Target, a DUF3617 domain-containing protein from Pseudomonadota: MPRFIPITLALFATSFSAFAQNPIDTQPGMWEYRTETKMTGMPMAIPPQIFQRCITPQDVAQNKQLINGGQANNPCTISNFKAGSGKLSFDFACKNPQGMMKGSTSGNASPTSLDLETRVQMVPPQQGMSDMTQKMKAKRIGDC

Starting binder, a nanobody (VHH): EVQLVESGGGLVQAGGSLRLSCVASGILTDNSFLAWYRQPPGNERDWVATILRSEIKYADSVKGRFTVSRDNAKNTLYLQMNSLEPEDTATYYCWDVYQFIWGQGTLVTVSS

Computed backbone of the complex, before any changes:
């Protein structure tokens, strides 16, 4: 008796963003961030921003610590994530009511430190103000 | 999501005054770096003023006529515009520099 078992082509509709996209093993805790921003159309130096943020395991799983120190309140999508040997790079897009910010980030990272450089473009371009760069240094300073 | 909403624009005669408001849907603090920009018709966007903590800076073209203030309890940034000139005609935008967000703008028209 031949048995044709209809193949349950089990479709695991498991299109998921794998949370294993943090190969630098960021350690949750209290982090101190220093950001330096340059923006086209700002005729003075933008003062560095220094702040502390409690980075939770959930934040790490979502890579929130990597974009503006987790300060971004608008939804962002990360793509083209590459990491290894203490280096990382990625592209991102963040929704804004007036359009979108698109950019790329690269630099060095360890479980307790970040040293990243980001370039951002506004989409659509905001004439005279569409380009921005940020240098971000961060270190874990303790438990929350 | 975080939004900035400008209001208070309108038509005013030269020499008049107008007060713009920018309401944030998020929290503003003294450490928020806020700015006013304007875009005259057919021109590029120009910086008007910034405020960070107690430090306020103005473009030379508005210094002495415009005053920036904020009320963190209301999450609101203000621009008081006095002695308005036709050259002040523009769409005015508020901007949160550290958060990279800006509003849709409010139109100010100064008639001669």
């Amino acid at each position: 008796m031949p048995r044709f078992i209809p193949i349950t082509l089990a479709l695991f509709a498991t299109s998921f963003s794998a949370f294993a996209q943090n190969p630098i093993d960021t350690q949750p805790g209290m982090w101190e961030y220093r950001t330096e921003t340059k923006m086209t159309g700002m005729p003075m130096a933008i003062p560095p921003q220094i702040f502390q943020r409690c980075i939770t395991p959930q934040d790490v799983a979502q890579n929130k610590q990597l974009i503006n120190g987790g300060q971004a309140n608008n939804p962002c999508t990360i793509s083209n994530f590459k990491a290894g040997s203490g280096k990382l790079s990625f592209d991102f897009a963040c929704k804004n009511p007036q359009g979108m910010m698109k950019g790329s980030t690269s630099g060095n990272a360890s479980p307790t430190s970040l040293d990243l450089e980001t370039r951002v473009q506004m989409v659509p371009p905001q004439q005279g103000m569409s380009d921005m760069t940020q240098k971000m240094k961060a270190k874990r300073i303790g438990d929350c | 999501e975080v939004q900035l909403v400008e209001s208070g624009g309108g038509l005013v005669q030269a020499g008049g005054s107008l007060r713009l408001s920018c309401v944030a849907s998020g929290i503003l603090t003294d450490n928020s770096f806020l700015a006013w920009y304007r875009q005259p018709p057919g021109n590029e966007r120009d910086w008007v003023a910034t405020i960070l903590r107690s430090e306020i800076k103005y473009a030379d073209s508005v210094k002495g006529r415009f005053t920036v203030s904020r009320d963190n309890a209301k999450n609101t940034l203000y621009l008081q515009m006095n002695s308005l000139e036709p050259e002040d005609t523009a769409t005015y935008y508020c901007w949160d520099v550290y958060q990279f967000i800006w509003g849709q703008g409010t139109l100010v028209t100064v008639s001669s």

Both chains are numbered sequentially, so nanobody positions do not follow a standard antibody scheme. Every structure and binding effect here is computed, and none is measured.

The site is mostly loops, rich in methionine and proline. The target's G41 to P48 stretch meets the binder's F33 (CDR1), T50 and L52 (CDR2), and Y37 and W47 (framework). CDR3 reaches the target's strand residues T37, M39, Q49, M101, M122 and M132, and the loop around N68. The binder's framework also meets the target's N96 to Q98 and Q126 to M129 loops.

Each design makes a swap in the template, the best sequence so far, and is compared with it.

## Design 1: T50I

The predicted consequence of T50I is weakened binding. In CDR2, threonine rests against the target's M42 and M44. Isoleucine keeps M44 but trades M42 for P43. Some contacts form elsewhere, while the binder's Y37 loses its hydrogen bond to the backbone of target G41. A hydrophobic residue looks natural beside methionines, but the extra bulk may displace this loop. The template keeps T50.

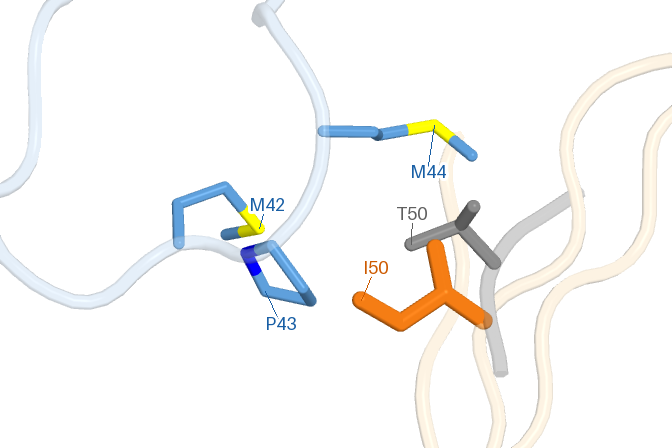
T50I beside target M42, P43 and M44, with the old side chain gray, the new one orange and target residues blue, as in all the close-ups. Throughout, dashed lines are the polar contacts of just the one model drawn; the text counts only contacts that most of the models share.

## Design 2: F33H

Once F33H is in the sequence, predicted affinity is much lower. The CDR1 phenylalanine covers the target's I46 and P47, whereas histidine reaches only I46. The binder shifts, and its V97 loses target M42. A smaller, more polar ring is probably a poor cover for this nonpolar patch. F33 stays.

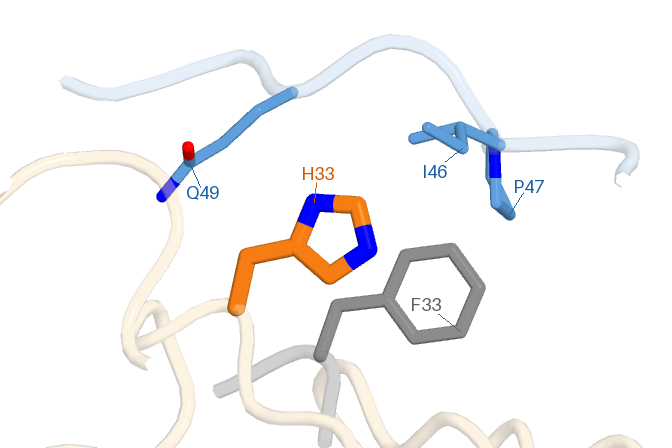
F33H with target I46, P47 and Q49.

## Design 3: Y98F

The change is Y98F, and the modelled hold on the target is looser. This CDR3 tyrosine lies against target Q49 and hydrogen-bonds to the backbone of P47, while its own backbone bonds to target N68. Phenylalanine retains Q49 and N68 but lacks the hydroxyl for the P47 bond. The binder's F33 also loses P47, suggesting that the hydroxyl helps hold that loop in place. Y98 stays.

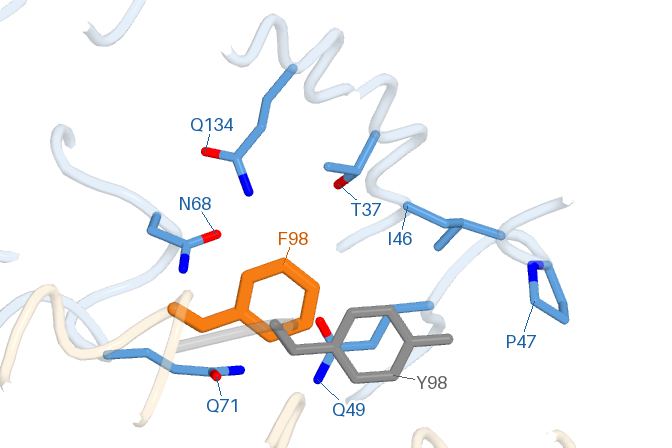
Y98F with target T37, I46, P47, Q49, N68, Q71 and Q134.

## Design 4: Y98Q

Y98Q is predicted to weaken binding greatly. Glutamine can donate a hydrogen bond, but it is shorter and more flexible than the tyrosine that spans the target's P47 and Q49. The binder cannot be placed reliably, so there are no new contacts to interpret. The template is unchanged.

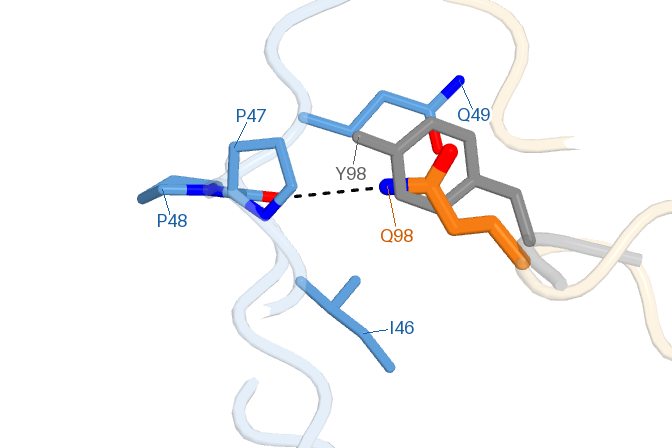
Y98Q with target I46, P47, P48 and Q49.

## Design 5: Q99L

With Q99L in the sequence, expected affinity is higher. The CDR3 glutamine only grazes the target's N68, Q71, A72 and N73, while leucine settles against Q71. Polar residues have nonpolar carbons too, and leucine plausibly buries those of Q71 without the cost of stripping water from an amide of its own. L99 enters the template.

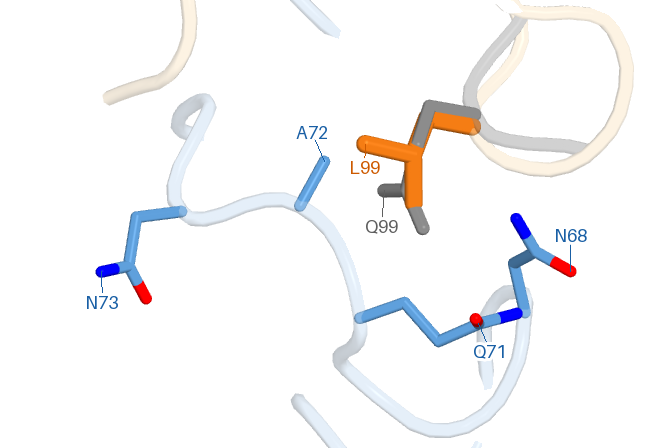
Q99L with target N68, Q71, A72 and N73.

## Design 6: L99D

Swapping in L99D gives a much looser predicted hold. The contact with target Q71 disappears, and the aspartate's backbone bonds to target N74 instead. Next door, the binder's Y98 loses its contact with target I46 and its backbone bond to N68. A short, charged side chain seems both to forfeit the packing and to disturb its neighbour. L99 stays.

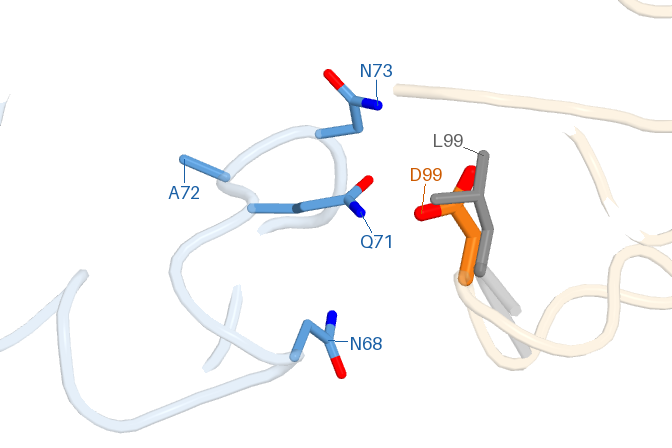
L99D with target N68, Q71, A72 and N73.

## Design 7: Y98L

The computed consequence of Y98L is greatly weakened binding. In the current template, tyrosine touches the target's I46 and Q49 and bonds to P47 and N68. Leucine has neither ring nor hydroxyl, and no dependable complex emerges. Hydrophobicity alone appears insufficient, so Y98 remains.

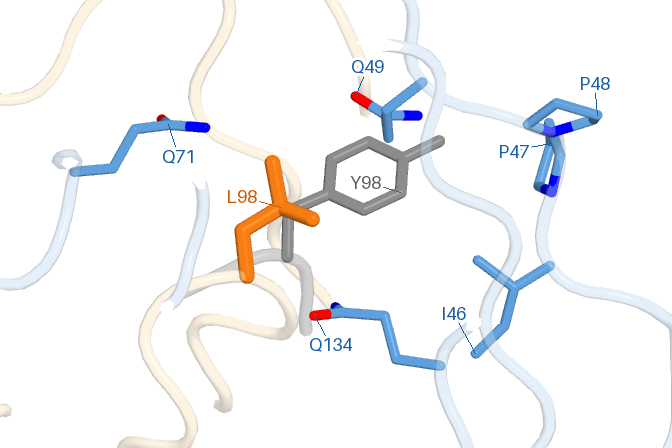
Y98L with target I46, P47, P48, Q49, Q71 and Q134.

## Design 8: F100W

Once F100W is in place, predicted affinity is about the same. This CDR3 phenylalanine sits among the target's T37, N68, M101, M132 and Q134. Tryptophan reaches F92 and V120 as well, but gives up T37 and a backbone bond to target N96. The pocket apparently accepts a larger ring, with gains and losses cancelling. The template keeps F100.

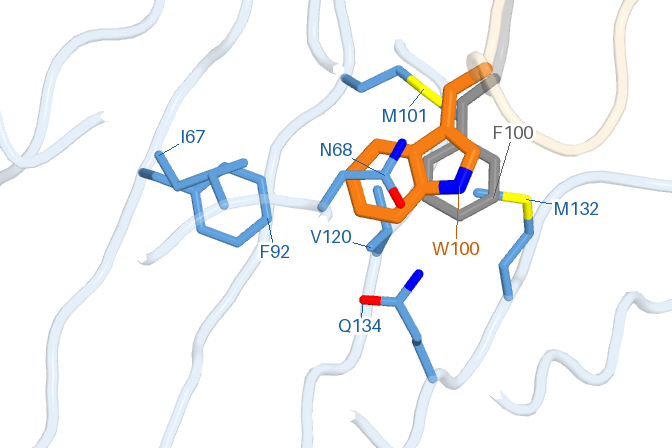
F100W with target I67, N68, F92, M101, V120, M132 and Q134.

## Design 9: Y98R

The change is Y98R, and the expected hold is far looser. Arginine reproduces tyrosine's contacts with target I46 and Q49, and even the bond to P47. Its backbone, however, bonds to target Q134 instead of N68, and the binder's Y37 loses its bond to target G41. So much survives that the contacts hardly explain the size of the drop. Burying a flexible, charged side chain may be costly. Y98 stays.

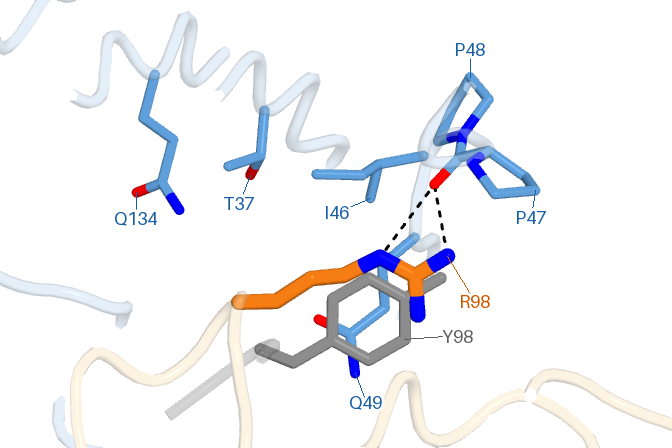
Y98R with target T37, I46, P47, P48, Q49 and Q134.

## Design 10: Y98H

Y98H results in much weaker predicted binding. No trustworthy arrangement of the two proteins is found. Histidine is aromatic and can donate a hydrogen bond, but it may be too short to lie along target Q49 and still reach the P47 backbone. The template retains tyrosine.

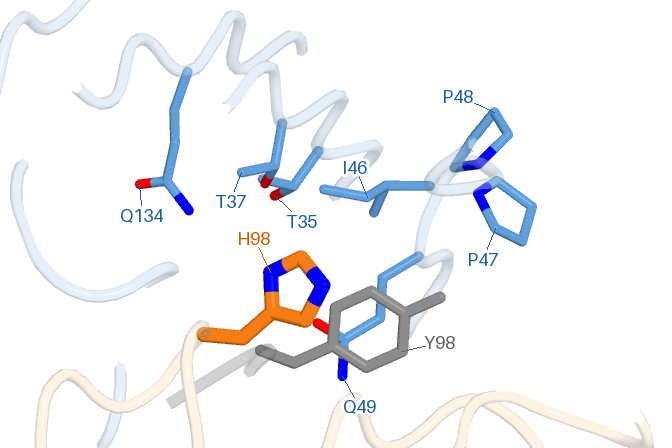
Y98H with target T35, T37, I46, P47, P48, Q49 and Q134.

## Design 11: Y98N

With Y98N in the sequence, computed affinity is far lower. The binder's position is again too uncertain to read contacts from. Asparagine presumably offers too little reach and surface to replace tyrosine against the target's I46, P47 and Q49. It is not carried forward.

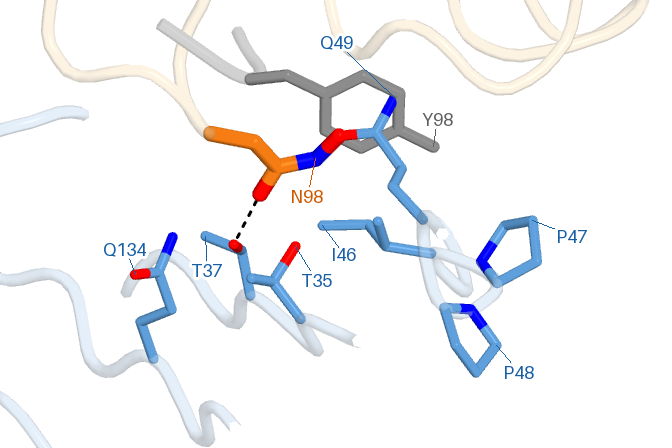
Y98N with target T35, T37, I46, P47, P48, Q49 and Q134.

## Design 12: Y98T

The swap Y98T loosens the modelled hold considerably. Threonine still touches target Q49 but loses I46 and the P47 bond, and its backbone switches from target N68 to Q134. The binder moves, taking its F33 off target P47. A hydroxyl so near the main chain probably cannot stand in for one at the end of a ring. Y98 stays.

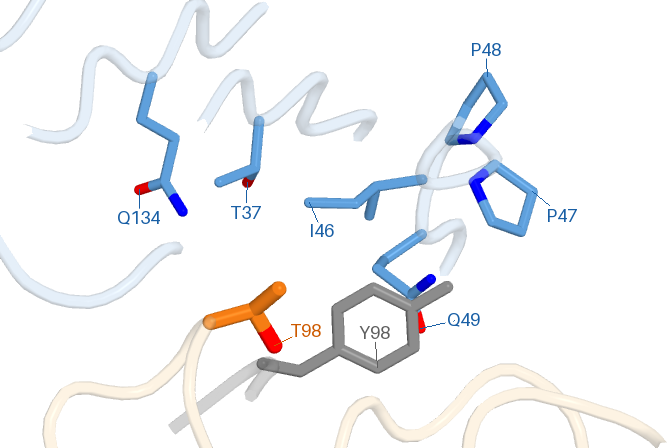
Y98T with target T37, I46, P47, P48, Q49 and Q134.

## Design 13: F33W

The expected consequence of F33W is greatly weakened binding. Phenylalanine lies on the target's I46 and P47, but with tryptophan the complex cannot be modelled reliably. Taken with histidine, this suggests a spot selective for both size and nonpolar character. F33 remains.

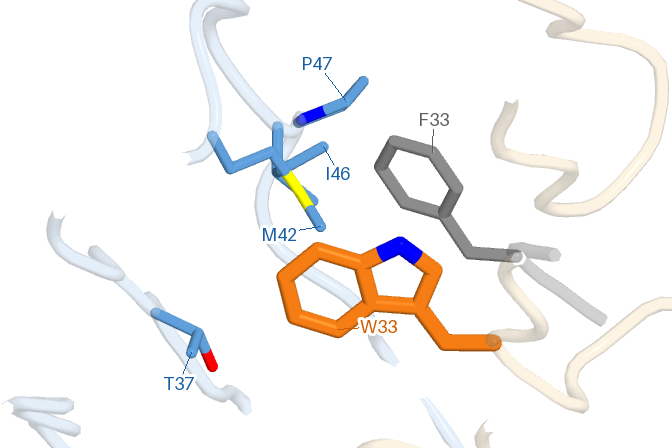
F33W with target T37, M42, I46 and P47.

## Design 14: T50Y

Once T50Y is made, predicted affinity is much lower. Tyrosine keeps target M44 but loses M42, the binder is displaced, and its Y37 again loses the bond to target G41. Both larger residues tried here break the same M42 and G41 contacts, and the bulkier fares worse, which points to limited room. T50 stays.

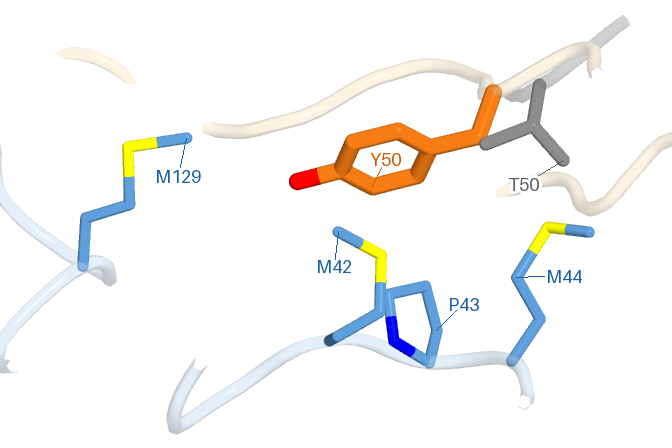
T50Y with target M42, P43, M44 and M129.

## Design 15: L52F

The change is L52F, and the computed hold is neither clearly tighter nor looser. In CDR2, leucine and phenylalanine both rest on target P47. Nearby, the binder's F33 trades target I46 for M42, and its V97 loses M42. Either nonpolar side chain seems adequate against the proline. The template keeps L52.

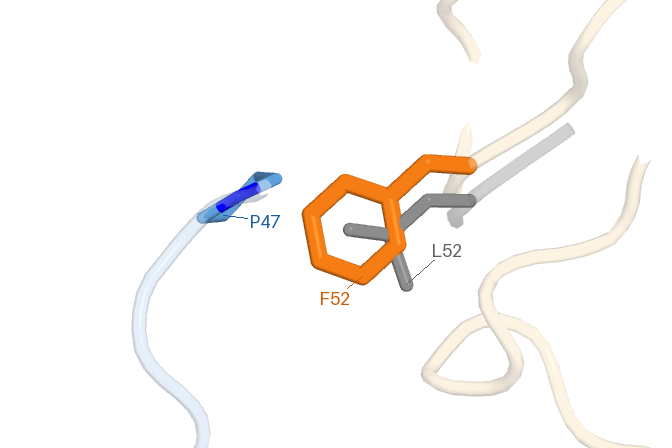
L52F with target P47.

## Design 16: V97S

V97S is predicted to weaken binding severely. The CDR3 valine nestles against the target's M42 and I46, and with serine no credible bound structure is obtained. A smaller, polar side chain would probably leave those hydrophobic residues poorly covered. V97 stays.

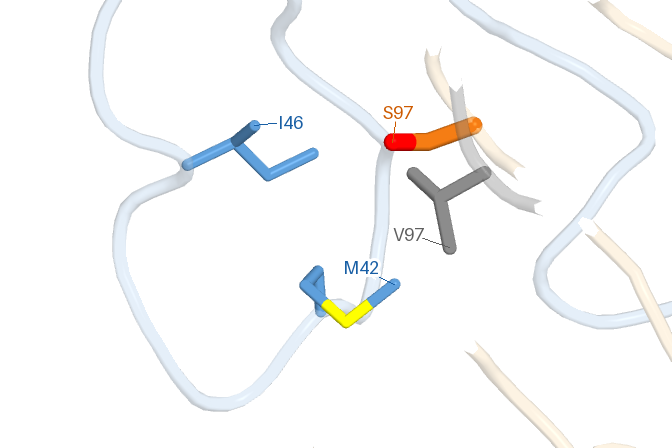
V97S with target M42 and I46.

## Design 17: W95Y

With W95Y in the sequence, modelled affinity is higher. At the base of CDR3, the template's tryptophan contacts target M122 and M129, whereas tyrosine contacts M39. The binder's W102 also gains M39. Target Q98 gains a hydrogen bond from binder R45 and a contact with Y93, though binder Q104 loses it and Q3 loses target P97. The smaller ring may let the surrounding framework seat better. Y95 joins L99 in the template.

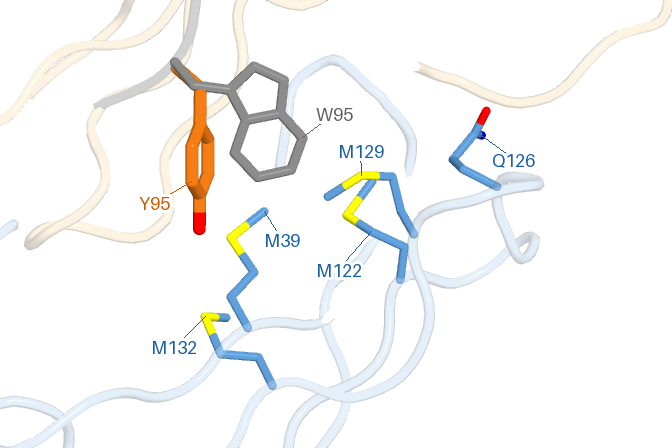
W95Y with target M39, M122, Q126, M129 and M132.

## Design 18: L99Q

The swap L99Q gives a looser predicted hold. Leucine now lies against the target's Q71 and A72, while the restored glutamine only brushes them and N68. The binder's V2 loses its backbone bond to target N74, and Y98 loses its packing against target P47. Leucine is therefore favored with either tryptophan or tyrosine at binder position 95, and it stays.

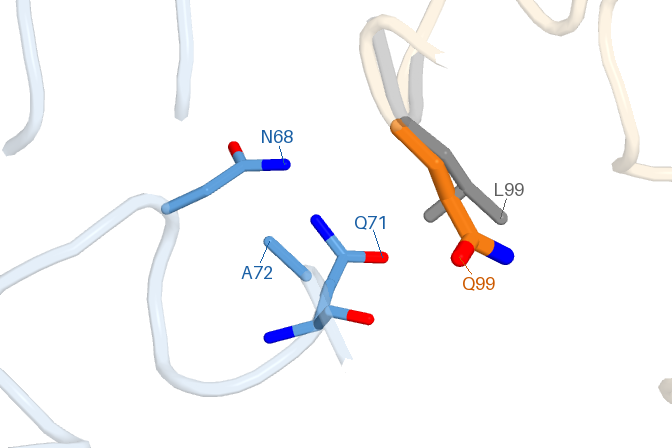
L99Q with target N68, Q71 and A72.

## What the predictions favor

The best design overall is design 17, which carries W95Y and Q99L: EVQLVESGGGLVQAGGSLRLSCVASGILTDNSFLAWYRQPPGNERDWVATILRSEIKYADSVKGRFTVSRDNAKNTLYLQMNSLEPEDTATYYCYDVYLFIWGQGTLVTVSS

It is predicted to bind better than the starting nanobody, and its interface is modelled with confidence.

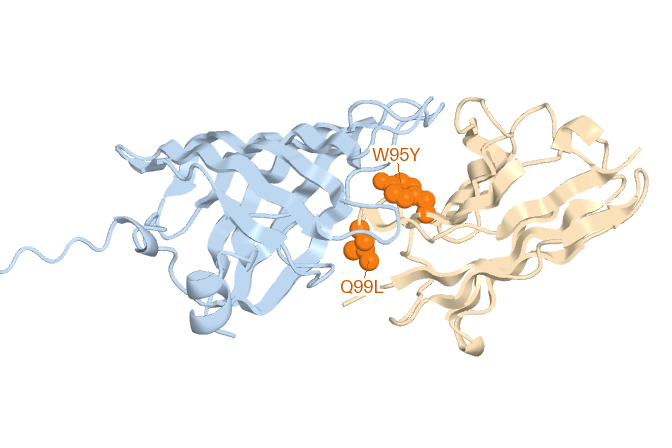
The whole final complex, with the target pale blue, the binder pale orange and the side chains that differ from the start as orange spheres.

The predictions favor close-fitting, largely nonpolar cover for the target's M42 to P47 stretch, supplied by phenylalanine at binder position 33, valine at 97 and a compact threonine at 50. Position 98 wants tyrosine, probably because it combines a broad ring against target I46 and Q49 with a hydroxyl that reaches the P47 backbone. Even phenylalanine falls short there.

Among the residues tried, leucine is favored at binder position 99, against target Q71 and A72, and tyrosine at 95, beside target M39. There is more freedom at 100, where phenylalanine or tryptophan fits by target M101 and M132, and at 52, where leucine or phenylalanine covers target P47. The binder's Y37, R45, W47 and W102 make framework contacts throughout the site, but their preferences are untested.

The predictions argue against extra bulk at binder positions 33 and 50, polar replacements at 33, 97 and 99, especially aspartate at 99, and giving up the tyrosine at 98.